Q: The target is succinoglycan biosynthesis protein ExoI from Hyphomicrobiales.

Target sequence: MEVPTVGRASVVDGDTIEIHGERIRINGIDAPESRQLCTDGAGKTYRCGQVAALALDDFLKAARPTTCHKVDRDRYGRMVARCTAGGKDVAEWLVRNGHALDWPKYSKGAYAAAQNKARQDRIGMWQGEFVEPWEWRKQQRRPGL

Starting minibinder: DDERQRQYLLYQQEYLGRLREQYYARAAERGNDDPESIEDEFQAAAERGQPDFKRRMERRFAQQ

This is the structural model for those sequences.
């Protein structure tokens, strides 16, 4: 049984944090990329990946410490973990506030209800239009167009 | 301080975004069509470059 990682988290992006110098991928979700654009309720574009990262930063600051239980290591060697802060599941909080999407392959649907609620309430990314982060990454591969 | 931490996060977002773009551009030049392979290379590079990025940011903030 591995000891949980506990400490002050710094945010790397909307689904990745660092505690004690170790990068931790938050299990089961995918957040928009740092340069990813969404549209808000008025049709204006904004950097939703940056918004997600700043929102996570505010949340974790208010809810110190962050506790992460390792679930796996990814192909990159990063710790993949389930994290809590302030008595809340961090992934669920991100999804409920429209800052990340449930990723069923890895979550087994754990955040589907939170996602449905965020969509119904039109919160975060759900206020307007967005491309799923996994699809956005594919589009970045295309040259010039 | 909270403002410094916020600025660090914003600079980090820009740095990682540019690095990712470099890896996707490199992949396109090589005809690499596998997003998981591209992400592997990017994440490894981000991990390798993190200490240097932190040192650059420390220097930047020390000059304020």
């Amino acid at each position: 049984m591995e000891v949980p990682t506990v400490g002050r988290a710094s945010v790397v992006d909307g689904d990745t944090i660092e505690i004690h110098g170790e990068r931790i991928r938050i299990n089961g979700i995918d957040a928009p990329e740092s340069r990813q654009l969404c549209t808000d309720g008025a049709g204006k574009t904004y950097r939703c990946g940056q918004v997600a990262a700043l929102a996570l930063d505010d949340f974790l600051k208010a809810a110190r410490p962050t506790t992460c239980h390792k679930v796996d290591r990814d192909r990159y060697g990063r710790m993949v973990a389930r994290c809590t802060a302030g008595g809340k599941d961090v992934a669920e909080w991100l999804v409920r506030n429209g800052h990340a999407l449930d990723w069923p392959k890895y979550s087994k649907g754990a955040y589907a209800a939170a996602q449905n609620k965020a969509r119904q309430d039109r919160i975060g990314m759900w206020q307007g239009e967005f491309v799923e982060p996994w699809e956005w990454r594919k589009q970045q591969r295309r040259p010039g167009l | 301080d909270d403002e410094r931490q916020r600025q660090y996060l914003l600079y980090q977002q820009e740095y990682l975004g540019r690095l990712r773009e470099q890896y996707y551009a490199r992949a396109a030049e090589r005809g690499n069509d596998d997003p998981e392979s591209i992400e592997d290379e990017f994440q490894a590079a981000a991990e390798r470059g993190q200490p240097d990025f932190k040192r650059r940011m420390e220097r930047r903030f020390a000059q304020q």

A: All structures and outcomes here are computed predictions, with no binding measurements behind them.

Q: What does the first round's edit, Glu14Asp in the binder's first helix, do?

A: It is predicted to be neutral, so the starting design remains the baseline. Glu14 forms salt bridges with target Arg35 and Arg47. The shorter aspartate keeps only the one to Arg35, which apparently suffices.

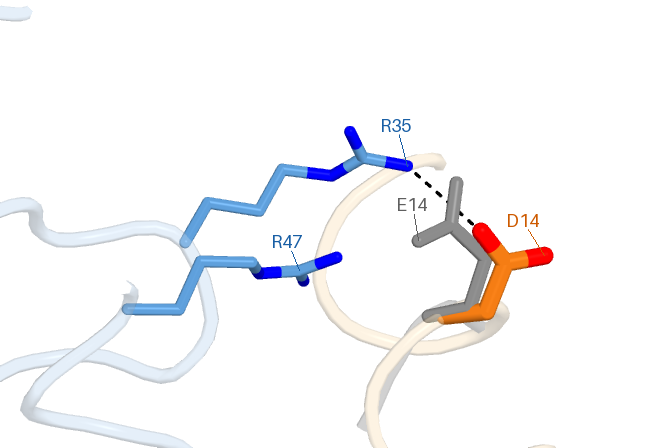
Glu14Asp near Arg35 and Arg47, with the old side chain gray, the new one orange and target residues blue. Dashes in these pictures mark polar contacts in a single prediction; the text goes by what most predictions agree on, which may be fewer bonds.

Q: How about Pro35Val, in the second helix?

A: Computed binding goes up, making this the baseline. Proline only grazes target Lys138, whereas valine rests against both Arg137 and Lys138. Their long side chains offer nonpolar surface, which may explain the gain even though binder Asp40 stops packing against target Arg75.

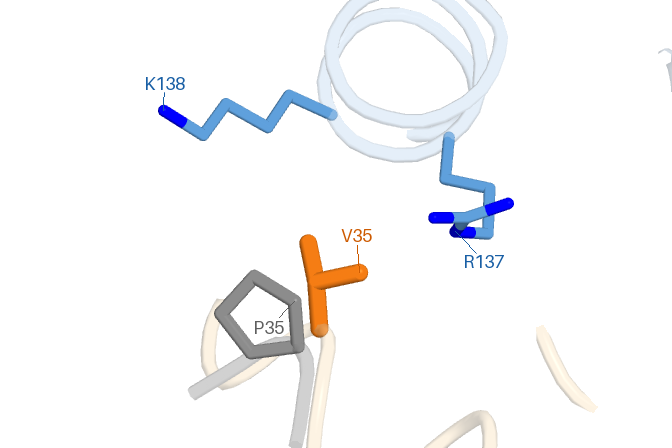
Pro35Val with target Arg137 and Lys138.

Q: And Gln5Asn + Leu10Asp?

A: The pair ranks lower and is dropped. Asn5 retains the hydrogen bond to target Asp57 but loses contact with Lys61. Asp10 trades leucine's packing against target Gln50 and Leu54 for a hydrogen bond to Gln50. Placing a charge beside a leucine is plausibly costly, though either edit could be responsible.

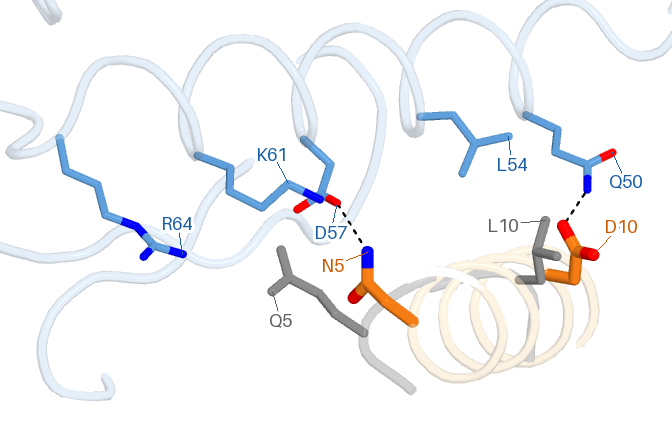
Gln5Asn + Leu10Asp with target Gln50, Leu54, Asp57, Lys61 and Arg64.

Q: What happens with Glu21Lys + Gln43Val?

A: Computed binding goes down sharply, and the baseline stands. In the baseline, Glu21 pairs with target Arg35, while Gln43 hydrogen-bonds to and lies against target Arg78. Lysine might repel the first arginine, and valine's side chain cannot hydrogen-bond to the second. The variant has no reliable placement, so both explanations are tentative.

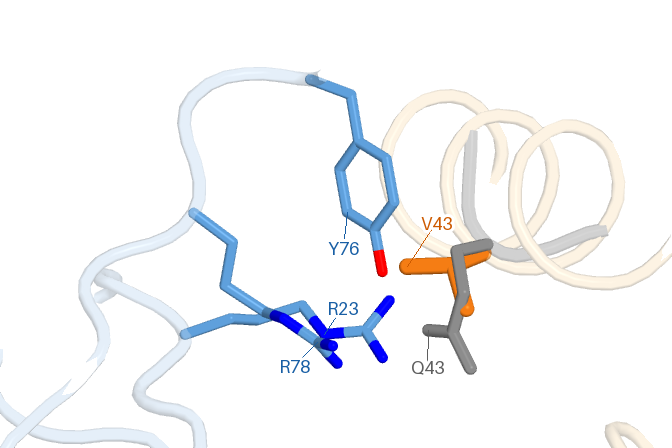
Gln43Val overlaid on the earlier design's pose, with target Arg23, Tyr76 and Arg78.

Q: What does Glu36Asp do?

A: It ranks about level and is not kept. Glu36 hardly reaches target Arg75, while aspartate forms a salt bridge with it. Binder Asp33 and Gln50 also gain contacts with target Arg141 and Arg23, respectively. The contacts don't explain why no benefit follows.

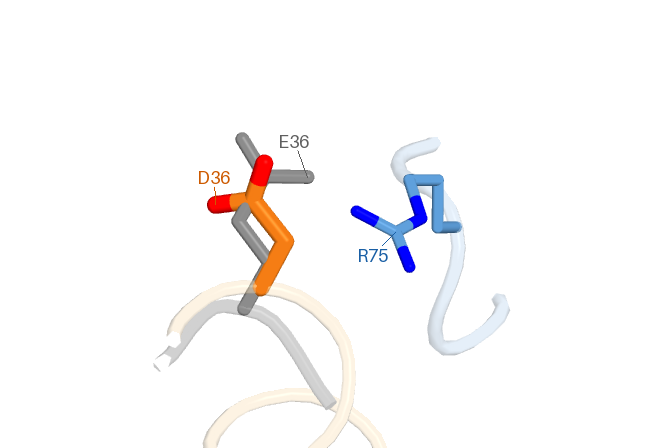
Glu36Asp beside target Arg75.

Q: How does Leu9Gly + Glu14Ile fare?

A: It ranks far worse and is discarded. Leu9 sits against target Val11, Ala53, Leu54 and Asp57; glycine removes that side chain and tends to destabilize helices. Isoleucine cannot replace Glu14's salt bridges to target Arg35 and Arg47. Either loss could matter, and the variant's pose is too uncertain to interpret.

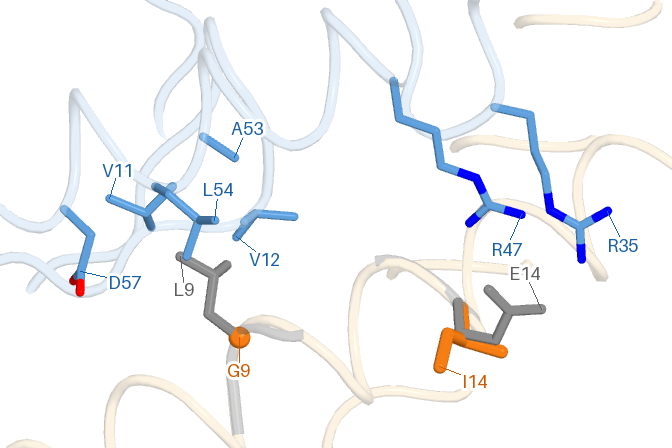
Leu9Gly + Glu14Ile overlaid on the earlier design's pose, with target Val11, Val12, Arg35, Arg47, Ala53, Leu54 and Asp57.

Q: What about Ala28Arg, in the first helix?

A: It is predicted to be beneficial and joins the baseline. Alanine just brushes target Arg141. Arginine hydrogen-bonds to the target's Gln140 backbone and lies along Arg141 and Pro143, so its reach probably outweighs having like charges nearby. Binder Asp33 and Val35 also gain contacts with Arg141, while binder Gln50 loses a hydrogen bond to target Glu18.

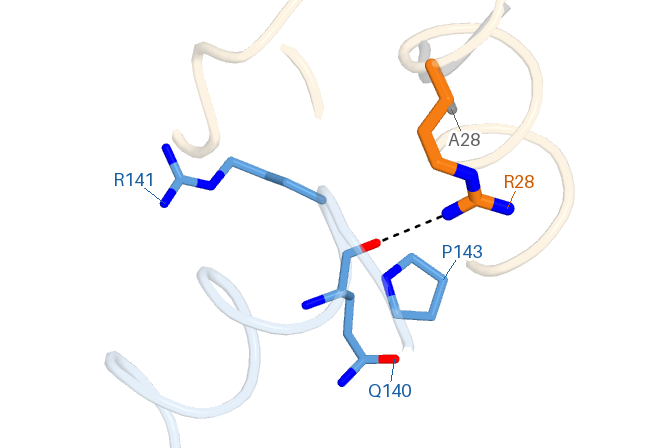
Ala28Arg with target Gln140, Arg141 and Pro143.

Q: And Tyr24Ser, one helical turn away?

A: That ranks worse, so tyrosine stays. Its ring covers target Gln140 and Arg141, whereas serine scarcely meets Gln140. Binder Ile38 gains contact with Arg141, but binder Val35 and Glu39 lose their packing against target Arg137. The ring seems to support this whole patch.

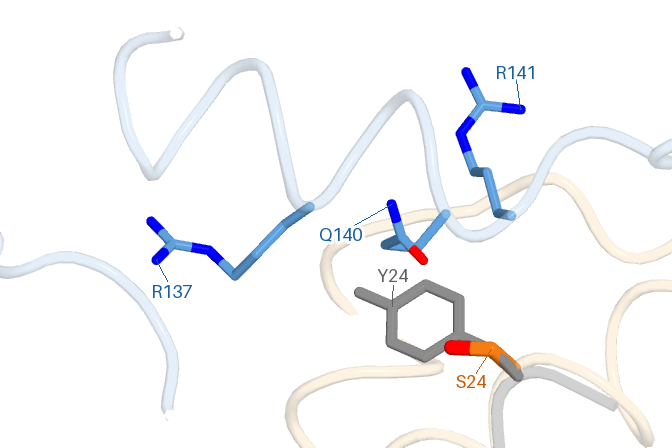
Tyr24Ser with target Arg137, Gln140 and Arg141.

Q: What comes of Glu14Asp + Arg20Lys?

A: Computed binding holds steady, as does the baseline. Asp14 again bridges to target Arg35 alone. Lys20 preserves arginine's salt bridge with target Glu33 without the packing, and binder Leu16 and Gly17 lose contacts with target Val12 and Ser34. Retaining both charge pairs may be enough.

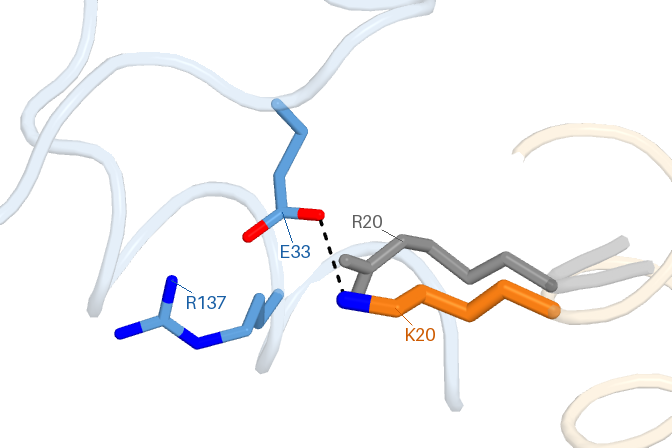
Arg20Lys with target Glu33 and Arg137.

Q: How does Gln13Leu + Arg18Glu compare?

A: It ranks higher, and both edits enter the baseline. Leu13 gives up glutamine's hydrogen bond to the target's Val12 backbone, keeps the backbone bond to Ser34, and nestles among Asp13, Ser34, Gln50 and Ala53. At binder position 18, a like-charge encounter with target Arg35 becomes a salt bridge. Elsewhere, binder Asp2, Gln12 and Glu47 gain contacts with target Lys61, Val12 and Arg23, respectively. Fuller packing and charge matching could both help, but neither edit is tested alone.

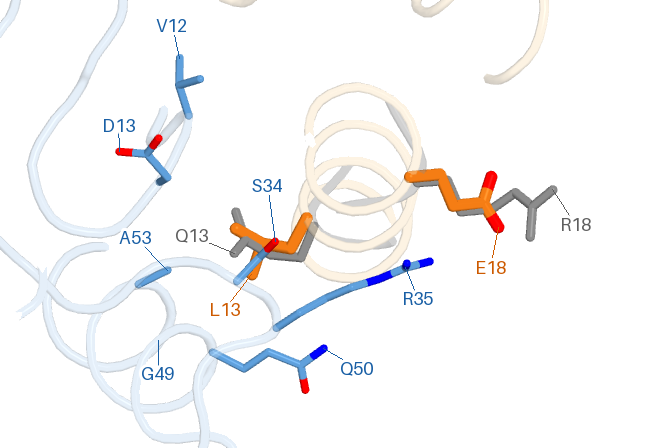
Gln13Leu + Arg18Glu with target Val12, Asp13, Ser34, Arg35, Gly49, Gln50 and Ala53.

Q: What does Glu36Asp do on this baseline?

A: It is again predicted to be neutral and is left out. Here Glu36 bridges to target Arg75 and Lys105, while aspartate has no stable partner. The second helix also loses contacts overall with target Arg23 and Glu18. Since the ranking holds, these polar links may contribute little.

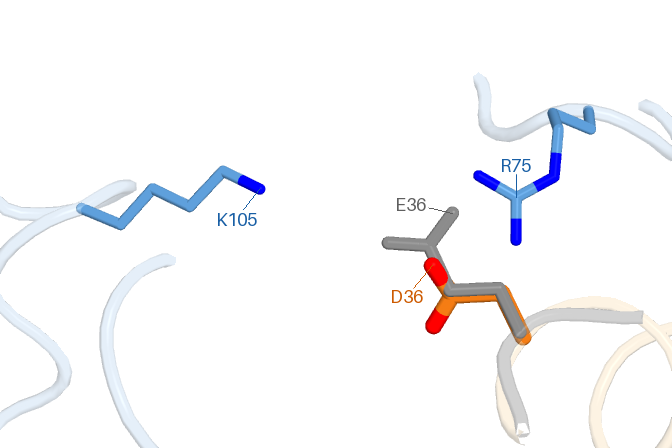
Glu36Asp with target Arg75 and Lys105.

Q: And Asp2Glu + Glu3Ala?

A: The design ranks much the same, so neither is adopted. Glu2 touches target Lys61 more lightly than aspartate does, and position 3 has no lasting target contact either way. Binder Arg6 gains a salt bridge to target Asp58, while binder Arg28 loses its packing against target Pro143. This end of the helix appears tolerant.

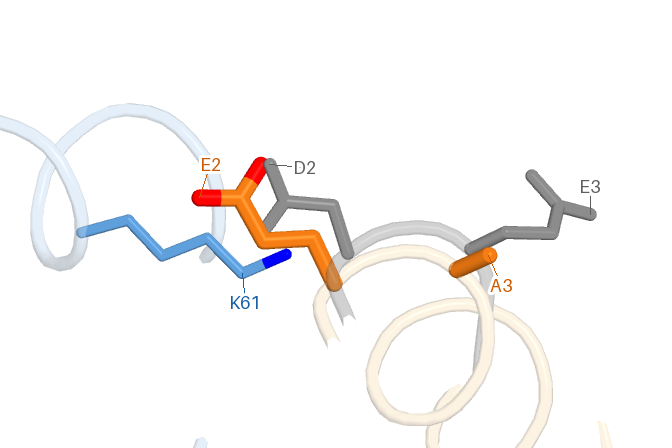
Asp2Glu + Glu3Ala near target Lys61.

Q: What about Gln5Glu + Phe42Val?

A: The combination is predicted to be deleterious and is set aside. Glu5 exchanges a hydrogen bond to target Asp57 for salt bridges with target Arg8 and Lys61, and binder Asp2 loses its Lys61 contact. Neither residue at position 42 steadily touches the target. Shrinking phenylalanine might weaken the binder's own packing, but the contacts don't settle the cause.

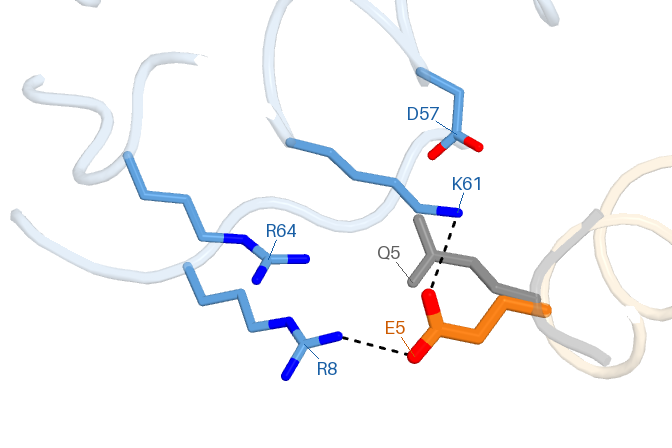
Gln5Glu with target Arg8, Asp57, Lys61 and Arg64.

Q: What does Glu21Asp change?

A: Computed binding is essentially unchanged, and glutamate stays. Glu21 now only skims target Arg35, whereas aspartate packs against it and forms a salt bridge. Binder Glu14 and Glu18 already pair with that arginine, so another partner may add little.

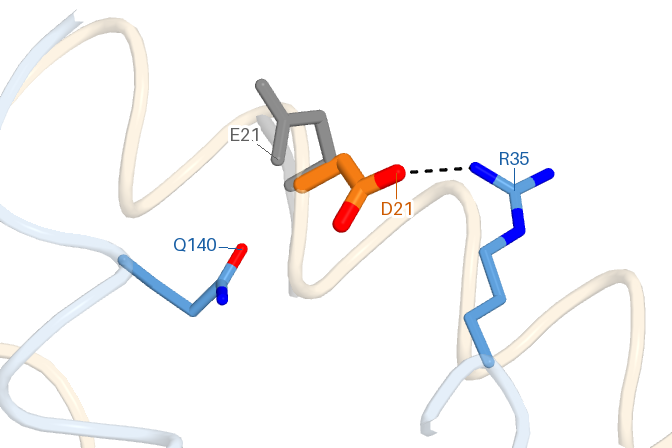
Glu21Asp with target Arg35 and Gln140.

Q: How does Gly17Tyr fare?

A: It ranks far lower and is rejected. Glycine lies in faint contact with target Ser34 and Arg35. Tyrosine presses against Arg35, but binder Asp2, Arg20 and Asp33 lose packing against target Lys61, Glu33 and Arg141, respectively. Such scattered losses suggest that the ring disturbs how the binder sits.

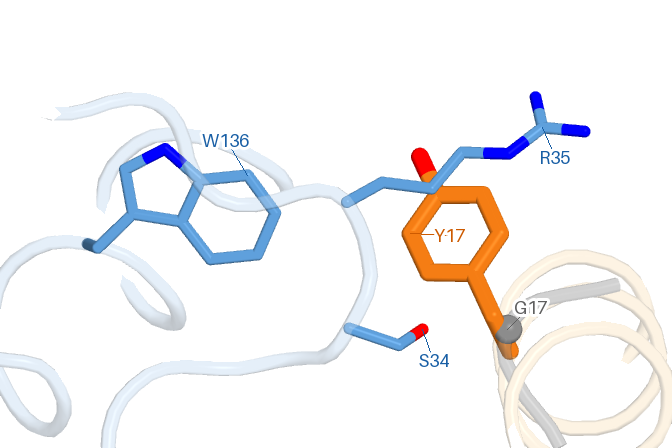
Gly17Tyr with target Ser34, Arg35 and Trp136.

Q: What happens with Arg28Ala?

A: Computed binding goes down, so arginine remains. Alanine loses the hydrogen bond to the target's Gln140 backbone and the packing along Arg141 and Pro143. This reversal supports the idea that reach matters here.

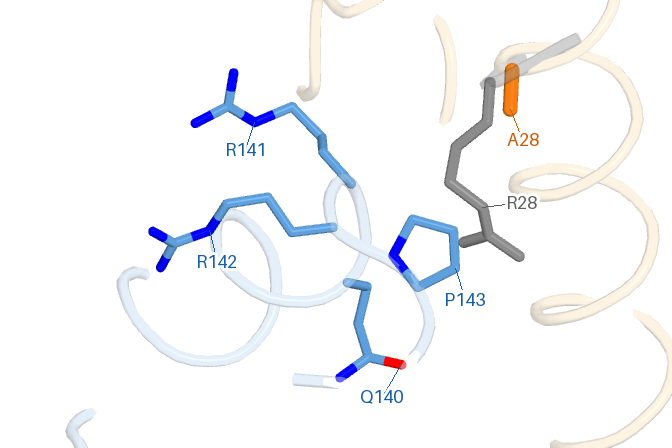
Arg28Ala with target Gln140, Arg141, Arg142 and Pro143.

Q: And Glu21Gln?

A: It is predicted to be neutral, leaving the baseline as it is. Glutamine turns a marginal contact with target Arg35 into a hydrogen bond, while binder Glu47 loses its salt bridge to target Arg23. A negative charge at position 21 seems dispensable on this baseline.

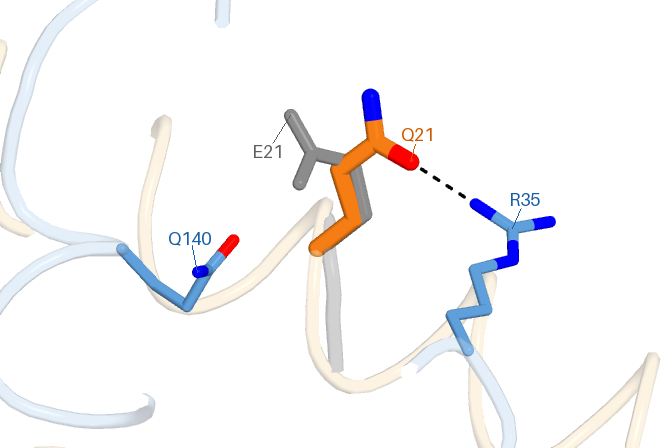
Glu21Gln with target Arg35 and Gln140.

Q: What about Pro51Glu, in the second helix?

A: It ranks neither better nor worse and is not retained. Neither side chain makes a persistent target contact, which fits the lack of effect.

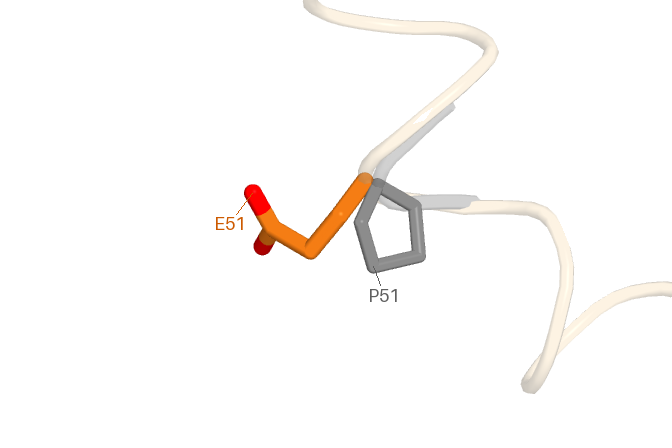
Pro51Glu, with no target residue near enough to draw.

Q: Which design is best overall?

A: The one carrying Gln13Leu + Arg18Glu + Ala28Arg + Pro35Val. It ranks far higher than the start, with a confidently predicted interface.

Its sequence: DDERQRQYLLYQLEYLGELREQYYARARERGNDDVESIEDEFQAAAERGQPDFKRRMERRFAQQ

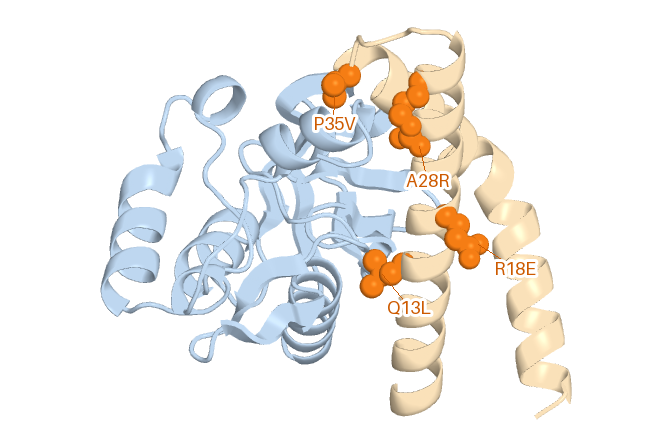
The final complex, with the target pale blue, the binder pale orange and side chains that differ from the start as orange spheres.

Q: What does this target want from a binder?

A: The predictions favor packing in two areas. Binder Leu9, Leu10 and Leu13 cover the target surface around Val11, Ser34, Ala53 and Leu54, although their evidence comes from paired edits. Against target residues 137 to 143, single edits support a large ring at binder position 24, a long hydrogen-bond donor at 28 and a compact nonpolar side chain at 35.

Between these areas, the favored design sets acids at binder positions 14 and 18 against target Arg35, and a basic residue at 20 against target Glu33. Binder positions 21, 36 and 51 tolerate some change, and an extra salt bridge need not raise computed binding.

The predictions argue against bulk at binder position 17 and against trimming Tyr24 or Arg28. Less certainly, they disfavor removing the leucines, placing positive charges near target Arg35, or losing the hydrogen bonds of binder Gln5 and Gln43.